The binder in this run, an antibody Fv, covered a mixed surface on the competence protein ComFB from Chromatiales. Its heavy chain lay over an acidic loop near the N-terminus and a short stretch of charged and nonpolar residues, while its light chain reached across neighbouring helices. All structures and effects described here came from computation, with no experiments behind them.

Target sequence: MNFDEIHNYYEQLVINYLVETAIQEHQLTDSDLIVDVACIALNRLPARYIRHDVDMAFFLTSHERLQMQHRVIQEIKTAITQVKARHAEDDLV

Starting design: VH: EVQLQESGTELVKPGASVKISCKASGYTFTSHYMHWVKQRPEQGLEWIGYIDPEKNEGKYNEKFKVKATLTADQSSSTAYMQLNSLTSEDSAVYFCKRESSYRGRGEYWGQGTTLTVSS VL: DIELTQSPSSLSASLGGKVTITCKASQDIFINLGWYQHKPGKGPRLLIHYTRNLQPGIPSRFRGSGSGRDYSFSISNLEGGDIATYYCLQLFAGLTFGGGTKLEIK

Modelled complex:
């Protein structure tokens, strides 16, 4: 019996998109804050545990996959805003 | 160690059918999907479909839905692809591929089966 | 269906050099793109997953980048063992290979 294949599909979607956009679009360079953003975003997304990534490519229509991606992006943006607000009072520019 | 052994080279006539096999060893056959890929020298790689060996259910690229039938035999740990109504366009190398494990580990390919369709 | 346009279809380069291959999707695929190496007489080999993540054992002279519809793959410090055909693959919706790029090294 092997549980190594069970994973939340959203983890890869969040991590990959966040790494792509954190610095360039949101000027977020602190790796601890980026990891905090990922955690906050994942906790706002529904659980989607699967064994086979290819199932997502075929069980979802292109429209459903786009909606899923749009929600990931929105939760990342919301999480970034929340993380920046928590650190604003300590920012003595 | 994971191994995928495909059936040998096939020479067939137009209009016939052929069944290519992929015998898996070194892992639990039902734990991973088996994919099939077509390779032609000037057209590159095309994904045909995959088989869920536990349920014996295939999913197909729409281009191949009529051409190919994917099955699996759990007792022999063997995946099969049947190609029907063969034409010269079906002459290709056909690979079976075990899906990679989570995080991309363990993608394994068969050695390829060369199919030649000629009159 | 999502189409991938891979460019160039072939290229030739010198040992120790660098090459870049591009892959353009017909729609945004949100980094859901991998890169494969295929040598004659062997099965294809996955090099890069999710645009930039190297598979175990793949040297860092292989690199991937891109977003949206536009993706790139590069090989630095070319070696004779890099002679192959390279393919992009999208897995955002369905599975589609690019047309391939034959790399020759002088």
């Amino acid at each position: 019996m092997n549980f190594d294949e069970i994973h939340n599909y959203y983890e890869q979607l969040v991590i990959n998109y966040l790494v792509e956009t954190a610095i360039q679009e949101h000027q977020l360079t602190d790796s601890d804050l980026i990891v905090d953003v990922a955690c906050i975003a994942l906790n706002r997304l529904p659980a989607r545990y699967i064994r086979h990534d290819v199932d997502m490519a075929f069980f979802l229509t292109s429209h459903e996959r786009l909606q899923m991606q749009h929600r990931v992006i929105q939760e990342i943006k919301t999480a970034i805003t929340q993380v920046k607000a928590r650190h604003a009072e300590d920012d003595l520019v | 160690e994971v191994q995928l052994q495909e059936s040998g080279t096939e020479l067939v006539k137009p209009g016939a059918s052929v069944k290519i096999s992929c015998k898996a060893s070194g892992y639990t056959f039902t734990s991973h999907y088996m994919h099939w890929v077509k390779q032609r020298p000037e057209q590159g790689l095309e994904w045909i479909g995959y088989i869920d060996p536990e349920k014996n259910e295939g999913k197909y690229n729409e281009k191949f839905k009529v051409k190919a039938t994917l099955t699996a035999d759990q007792s022999s740990s063997t995946a099969y692809m049947q190609l029907n109504s063969l034409t010269s366009e079906d002459s290709a190398v056909y690979f079976c591929k075990r899906e990679s494990s989570y995080r991309g580990r363990g993608e394994y390919w068969g050695q390829g089966t060369t199919l030649t369709v000629s009159s | 269906d999502i189409e991938l346009t891979q460019s160039p279809s072939s290229l030739s380069a010198s040992l120790g050099g660098k090459v870049t291959i591009t892959c353009k999707a017909s729609q945004d695929i949100f980094i859901n793109l991998g890169w494969y190496q295929h040598k004659p007489g062997k099965g294809p080999r996955l090099l890069i997953h999710y645009t930039r993540n190297l598979q175990p054992g793949i040297p860092s002279r292989f690199r991937g980048s891109g977003s949206g519809r536009d993706y790139s793959f590069s090989i630095s410090n070319l070696e004779g063992g890099d002679i192959a055909t390279y393919y992009c693959l999208q897995l955002f919706a369905g599975l589609t290979f690019g047309g391939g790029t034959k790399l020759e090294i002088k």

Binder residues carry H: or L: for the heavy or light chain, and target residues have no prefix. Numbering runs sequentially along each chain rather than following an antibody scheme.

## Trial 1: Heavy and light loops

Together, H:S31D, L:I31V and L:L91Y were predicted to be helpful, and became the running best. The smaller valine in CDR-L1 kept the contact with N16 and added E20, while H:H32 settled against E5. H:D31 and L:Y91 only grazed the target, and no mutation can be credited individually.

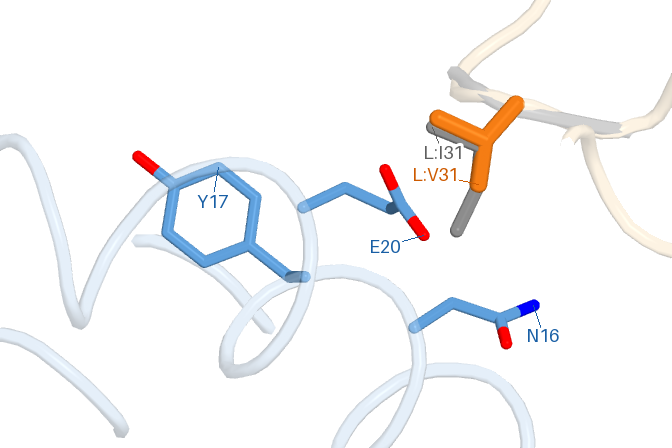
L:I31V near N16, Y17 and E20, with the old side chain gray, the new one orange and the target's residues blue. Each close-up shows one of several predicted models, with close polar atoms joined by dashes; a bond that most other predictions lack is treated as absent in the text.

## Trial 2: Leucine and tryptophan

H:Y33L with H:S101W was predicted to be very harmful, leaving no reliable model of the complex. H:Y33, in CDR-H1, had rested against H52, V54 and D55 and hydrogen-bonded to D55, which leucine's side chain cannot do. Tryptophan may also have crowded CDR-H3, where serine had only brushed E5.

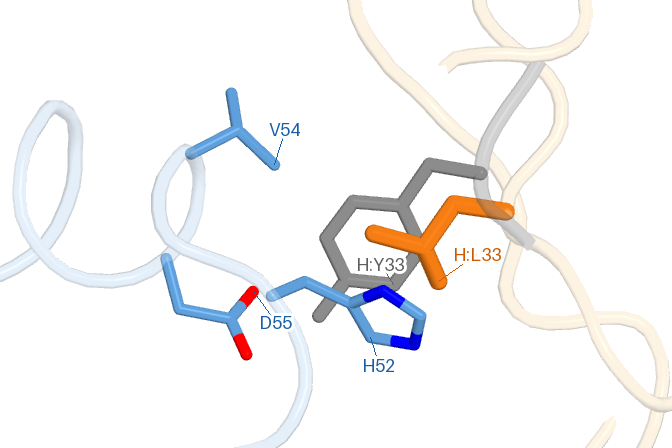
H:Y33L beside H52, V54 and D55.

## Trial 3: Across both chains

Combining H:E99Y, L:R52N and L:L95M was also predicted to be very harmful, and the binder could not be placed convincingly. Previously, H:E99 had hydrogen-bonded to H52, L:R52 had formed a salt bridge with E20, and L:L95 had leaned on F58. Which change mattered most is unknown.

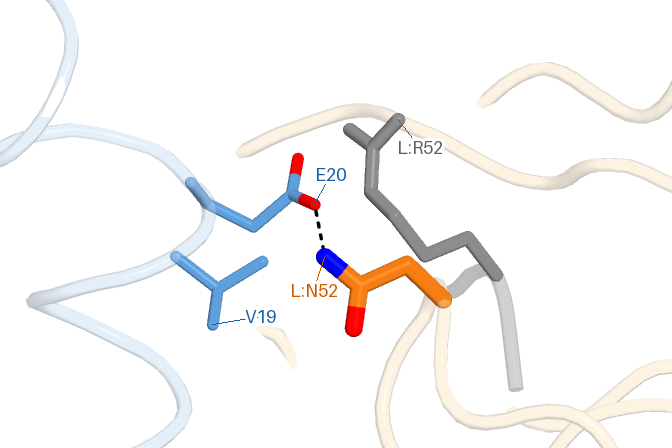
L:R52N near V19 and E20.

## Trial 4: Polar replacements

The set H:E99N, L:F30N and L:R52H was predicted to be harmful. The shorter H:N99 lost the bond to H52, and L:N30 kept Q69 but gave up nonpolar L66. L:H52, shorter than arginine and usually neutral, touched V19 instead of pairing with E20. Any of these losses could have contributed.

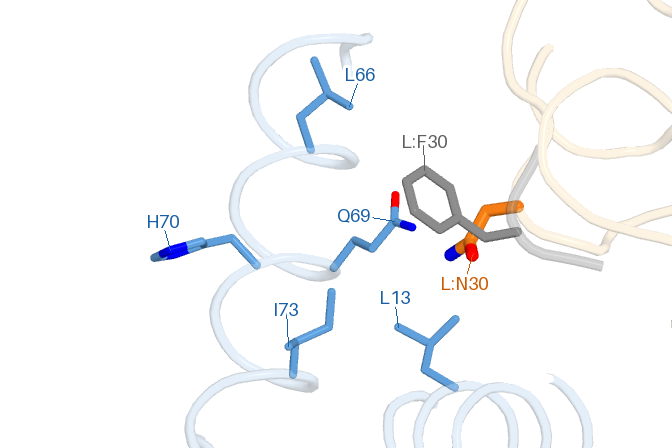
L:F30N among L13, L66, Q69, H70 and I73.

## Trial 5: Tyrosines to amides

H:Y33N plus H:Y50Q was predicted to be severely harmful, with no trustworthy bound arrangement. Both tyrosines had covered V54 and hydrogen-bonded to D55, and H:Y50, in CDR-H2, had also met F58. Amides can donate hydrogen bonds, but probably offered too little surface for this nonpolar patch.

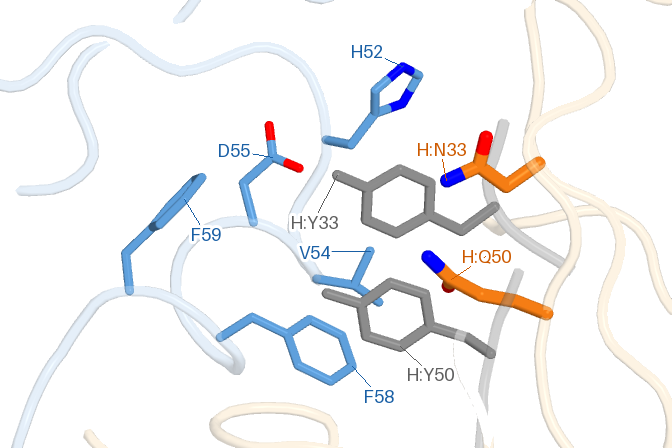
H:Y33N and H:Y50Q around H52, V54, D55, F58 and F59.

## Trial 6: Tyrosines to nonpolar residues

Pairing H:Y33F with H:Y102I was predicted to be very harmful. Phenylalanine still covered H52 and V54 but had no hydroxyl for D55. In CDR-H3, isoleucine lay against E5 and H7, losing the backbone bond to E5 and the hydrogen bond to E11. Either site, or both, could explain the drop.

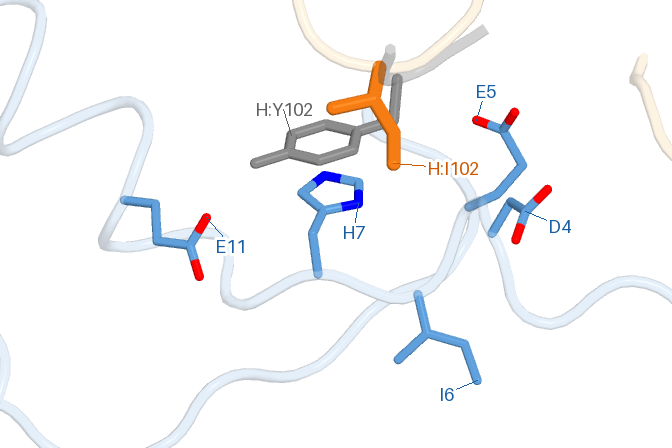
H:Y102I near D4, E5, I6, H7 and E11.

## Trial 7: Light-chain tyrosines

L:Y50S and the reversion L:Y91L were predicted to be harmful together. In CDR-L2, the small serine retained Q12 but no longer reached N16. L:91 remained marginal to the interface with either side chain, so the missing ring at L:50 seemed the likelier cause.

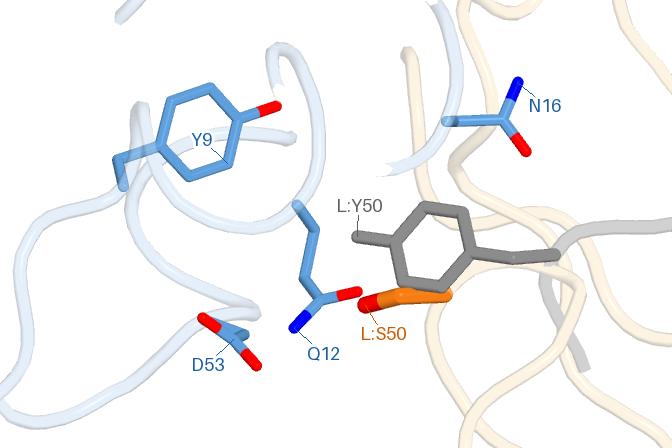
L:Y50S near Y9, Q12, N16 and D53.

## Trial 8: Larger side chains

H:Y33R, H:S101H and L:G94V were predicted to be strongly harmful as a group, and no dependable complex emerged. Arginine might have paired with D55, but it lacks tyrosine's aromatic ring. L:G94, in CDR-L3, had made a backbone-to-backbone hydrogen bond with A57, a close approach that a branched valine may have obstructed.

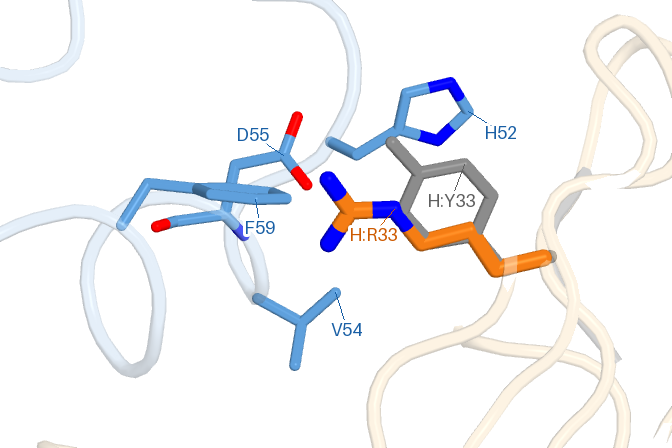
H:Y33R laid onto the earlier design's pose, with H52, V54, D55 and F59.

## Trial 9: A more hydrophobic set

The combination of H:Y33L, H:R103I and L:Y50F was predicted to be harmful. Leucine held only H52, while L:F50 preserved the contacts with Q12 and N16. CDR-H3 appeared to shift: H:I103 and H:S101 made backbone bonds to D53, but H:E99 lost H52 and H:Y102 lost its backbone bond to E5.

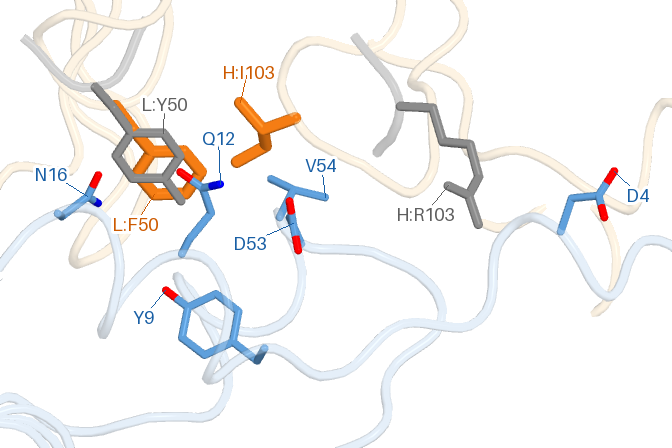
L:Y50F and H:R103I with D4, Y9, Q12, N16, D53 and V54.

## Trial 10: CDR-H1 and CDR-H3

When H:Y33H, H:S101K and H:R103Y were tried together, they were predicted to be harmful. Histidine kept H52 and the bond to D55 but missed V54, and H:Y103 only skimmed D53. Lysine formed a salt bridge with E5, yet the bridge from H:E54 to R51 disappeared, as did the hold of H:H32 and H:Y102 on E5. The new charge pair apparently did not compensate.

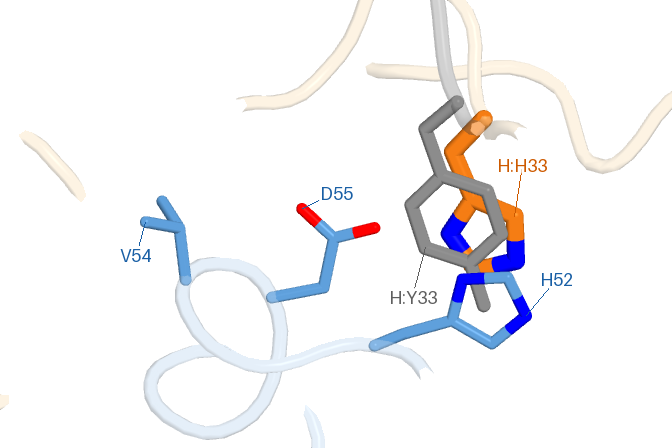
H:Y33H beside H52, V54 and D55.

## Trial 11: Lysine in CDR-H2

On its own, H:Y50K was predicted to be harmless, though no improvement, so the running best stood. Lysine replaced the hydrogen bond to D55 with a salt bridge and laid its carbon chain against F58 and F59. New backbone bonds to R51 and H52 may have been offset by H:Y33 slipping off H52 and V54, and by acidic H:E99 nearing D55.

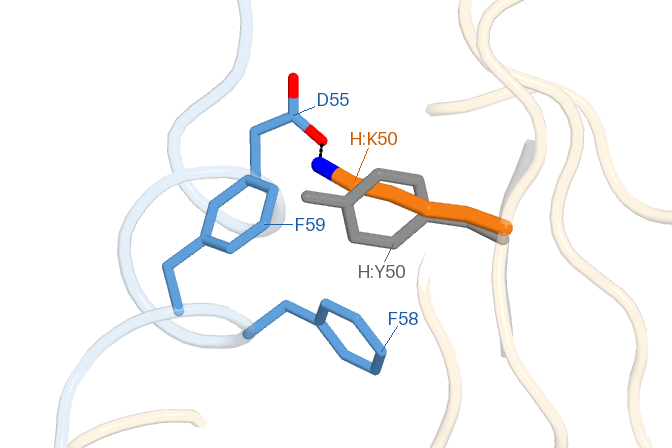
H:Y50K with D55, F58 and F59, the old binder laid onto the new pose.

## Trial 12: A hydroxyl in CDR-H3

H:Y102F was predicted to be harmless, changing little, and was not kept. The ring stayed against H7 and the backbone still bonded to E5. The hydrogen bond to E11 vanished, which suggests it had contributed little.

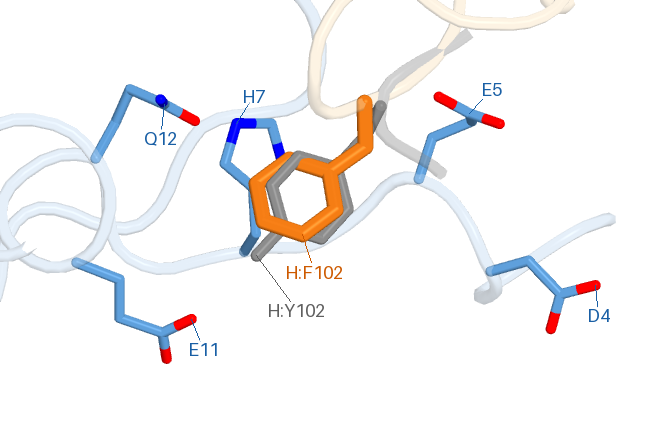
H:Y102F near D4, E5, H7, E11 and Q12.

## Trial 13: Histidine in CDR-L1

The single mutation L:N32H was predicted to be very helpful and joined the running best. Asparagine had scarcely reached Y9 and R65, whereas histidine hydrogen-bonded to Y9 and rested against L13. A polar ring plausibly suited a hydroxyl lying beside a nonpolar side chain. CDR-L2 also gained contacts, with L:T51 meeting E20, L:R52 meeting N16 and L:N53 bonding to Q12.

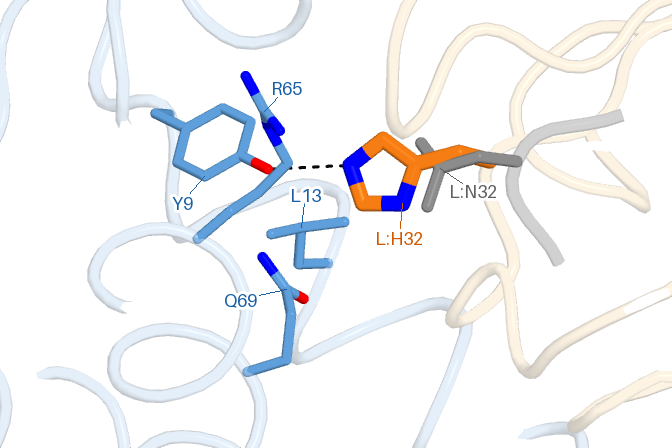
L:N32H among Y9, L13, R65 and Q69.

## Trial 14: Moving a positive charge

Next, H:Y102K and L:R52Q were jointly predicted to be harmful. Lysine kept the contacts with E5 and H7 and added a bond to the D4 backbone. Glutamine retained only V19, giving up N16 and the salt bridge with E20. Although L:N53 picked up N16, losing the arginine looked the likelier cause.

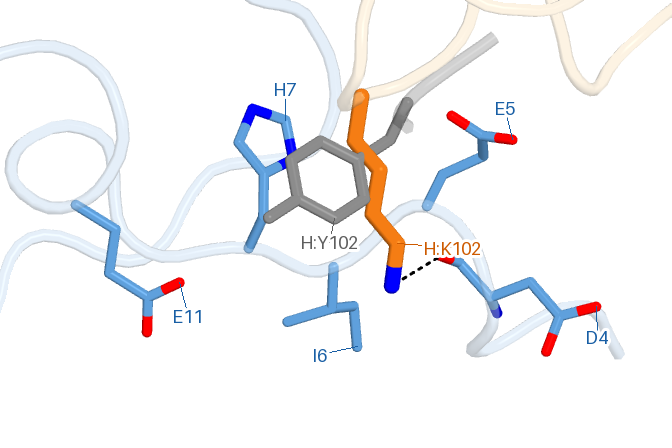
H:Y102K near D4, E5, I6, H7 and E11.

## Trial 15: Rings in CDR-L1

L:F30L with L:H32F was predicted to be very harmful. Leucine touched L13 and Q69 but lost L66 and I73. L:F32 lay against Y9 and L13 yet could not hydrogen-bond to Y9. New heavy-chain hydrogen bonds evidently did not make up for these changes.

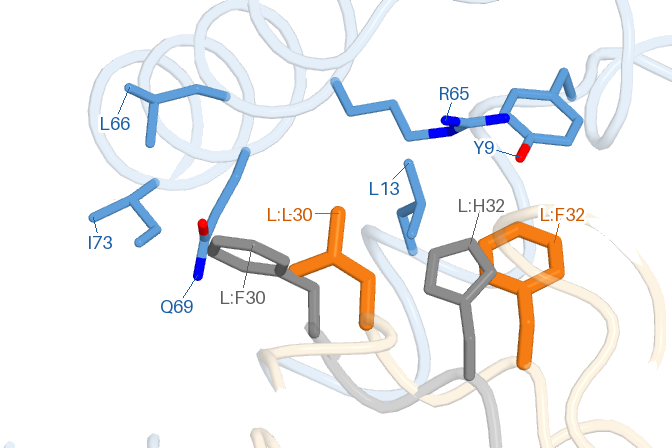
L:F30L and L:H32F with Y9, L13, R65, L66, Q69 and I73.

## Trial 16: Tyrosine and isoleucine

H:H32Y and H:S100I were predicted to be helpful, and both entered the running best. The longer tyrosine stayed against E5 and hydrogen-bonded to N2 and E5. H:100 had no lasting target contact before or after, though an indirect effect on CDR-H3 was possible. Elsewhere, H:Y102 bonded to Q12 and L:D28 to Q69, while L:F30 and L:F92 left L66.

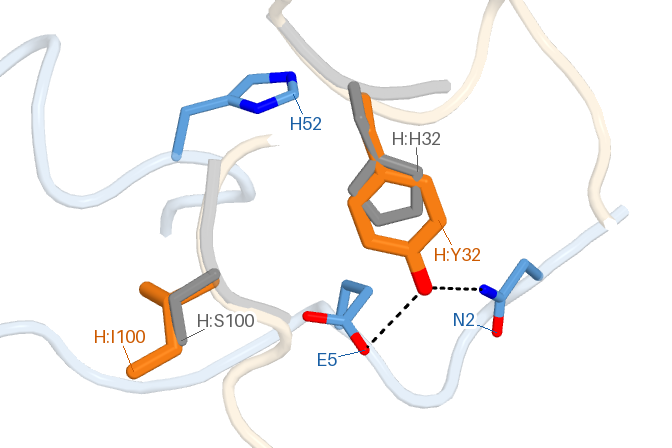
H:H32Y and H:S100I near N2, E5 and H52.

## Trial 17: A hydroxyl in CDR-L2

Tested alone, L:Y50F was predicted to be harmful. By now the tyrosine lay against Q12 and L13 and hydrogen-bonded to D53, whereas phenylalanine kept only Q12. The new bonds from H:Y102 and L:D28 also disappeared, suggesting that this hydroxyl helped position the wider interface.

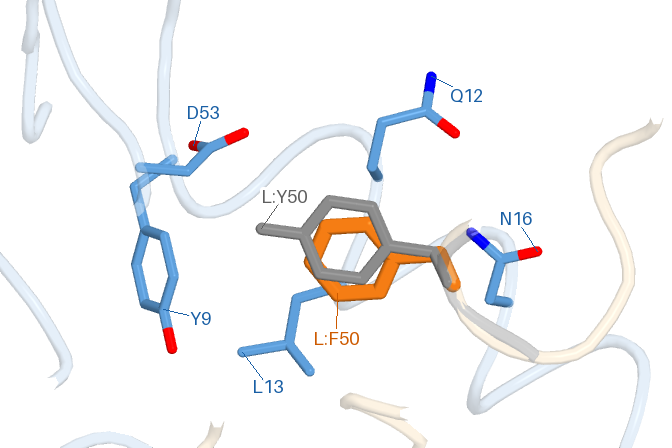
L:Y50F near Y9, Q12, L13, N16 and D53.

## The best design

The overall best came from trial 16 and carried H:S31D, H:H32Y, H:S100I, L:I31V, L:N32H and L:L91Y. It was predicted to be far better than the start, with a confidently modelled interface.

Final design: VH: EVQLQESGTELVKPGASVKISCKASGYTFTDYYMHWVKQRPEQGLEWIGYIDPEKNEGKYNEKFKVKATLTADQSSSTAYMQLNSLTSEDSAVYFCKREISYRGRGEYWGQGTTLTVSS VL: DIELTQSPSSLSASLGGKVTITCKASQDIFVHLGWYQHKPGKGPRLLIHYTRNLQPGIPSRFRGSGSGRDYSFSISNLEGGDIATYYCLQYFAGLTFGGGTKLEIK

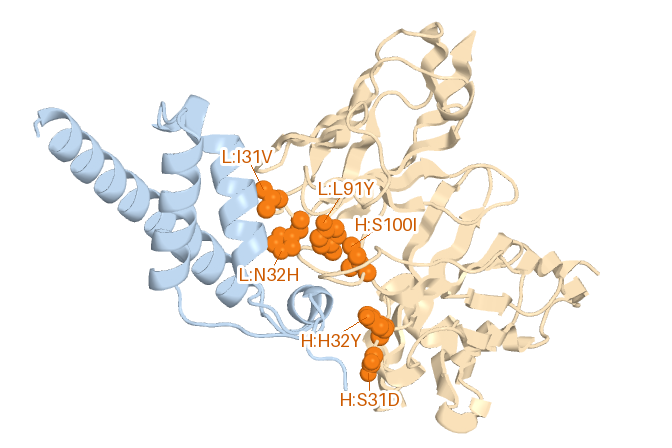
The whole final complex, with the target pale blue, the binder pale orange and side chains that differ from the start as orange spheres.

## What ComFB wants from a binder

The predictions favor rings that can also hydrogen-bond. The clearest cases were histidine at L:32, facing Y9 and L13, and tyrosine at L:50, reaching D53. Tyrosine also appeared to suit H:32, beside N2 and E5, and H:33, over H52, V54 and D55. Every variant replacing H:Y33 fared worse, although that residue was never changed alone.

Evidence from combined mutations also favors keeping glutamate at H:99 for H52, arginine at L:52 for N16 and E20, a large hydrophobic ring at L:30 near I73, and glycine at L:94 against A57. There was more latitude at H:50, which accepted lysine, and H:102, which accepted phenylalanine. The changes to avoid, by these predictions, are shrinking the contact rings, removing the polar groups at L:32 or L:50, and possibly adding bulk at H:101.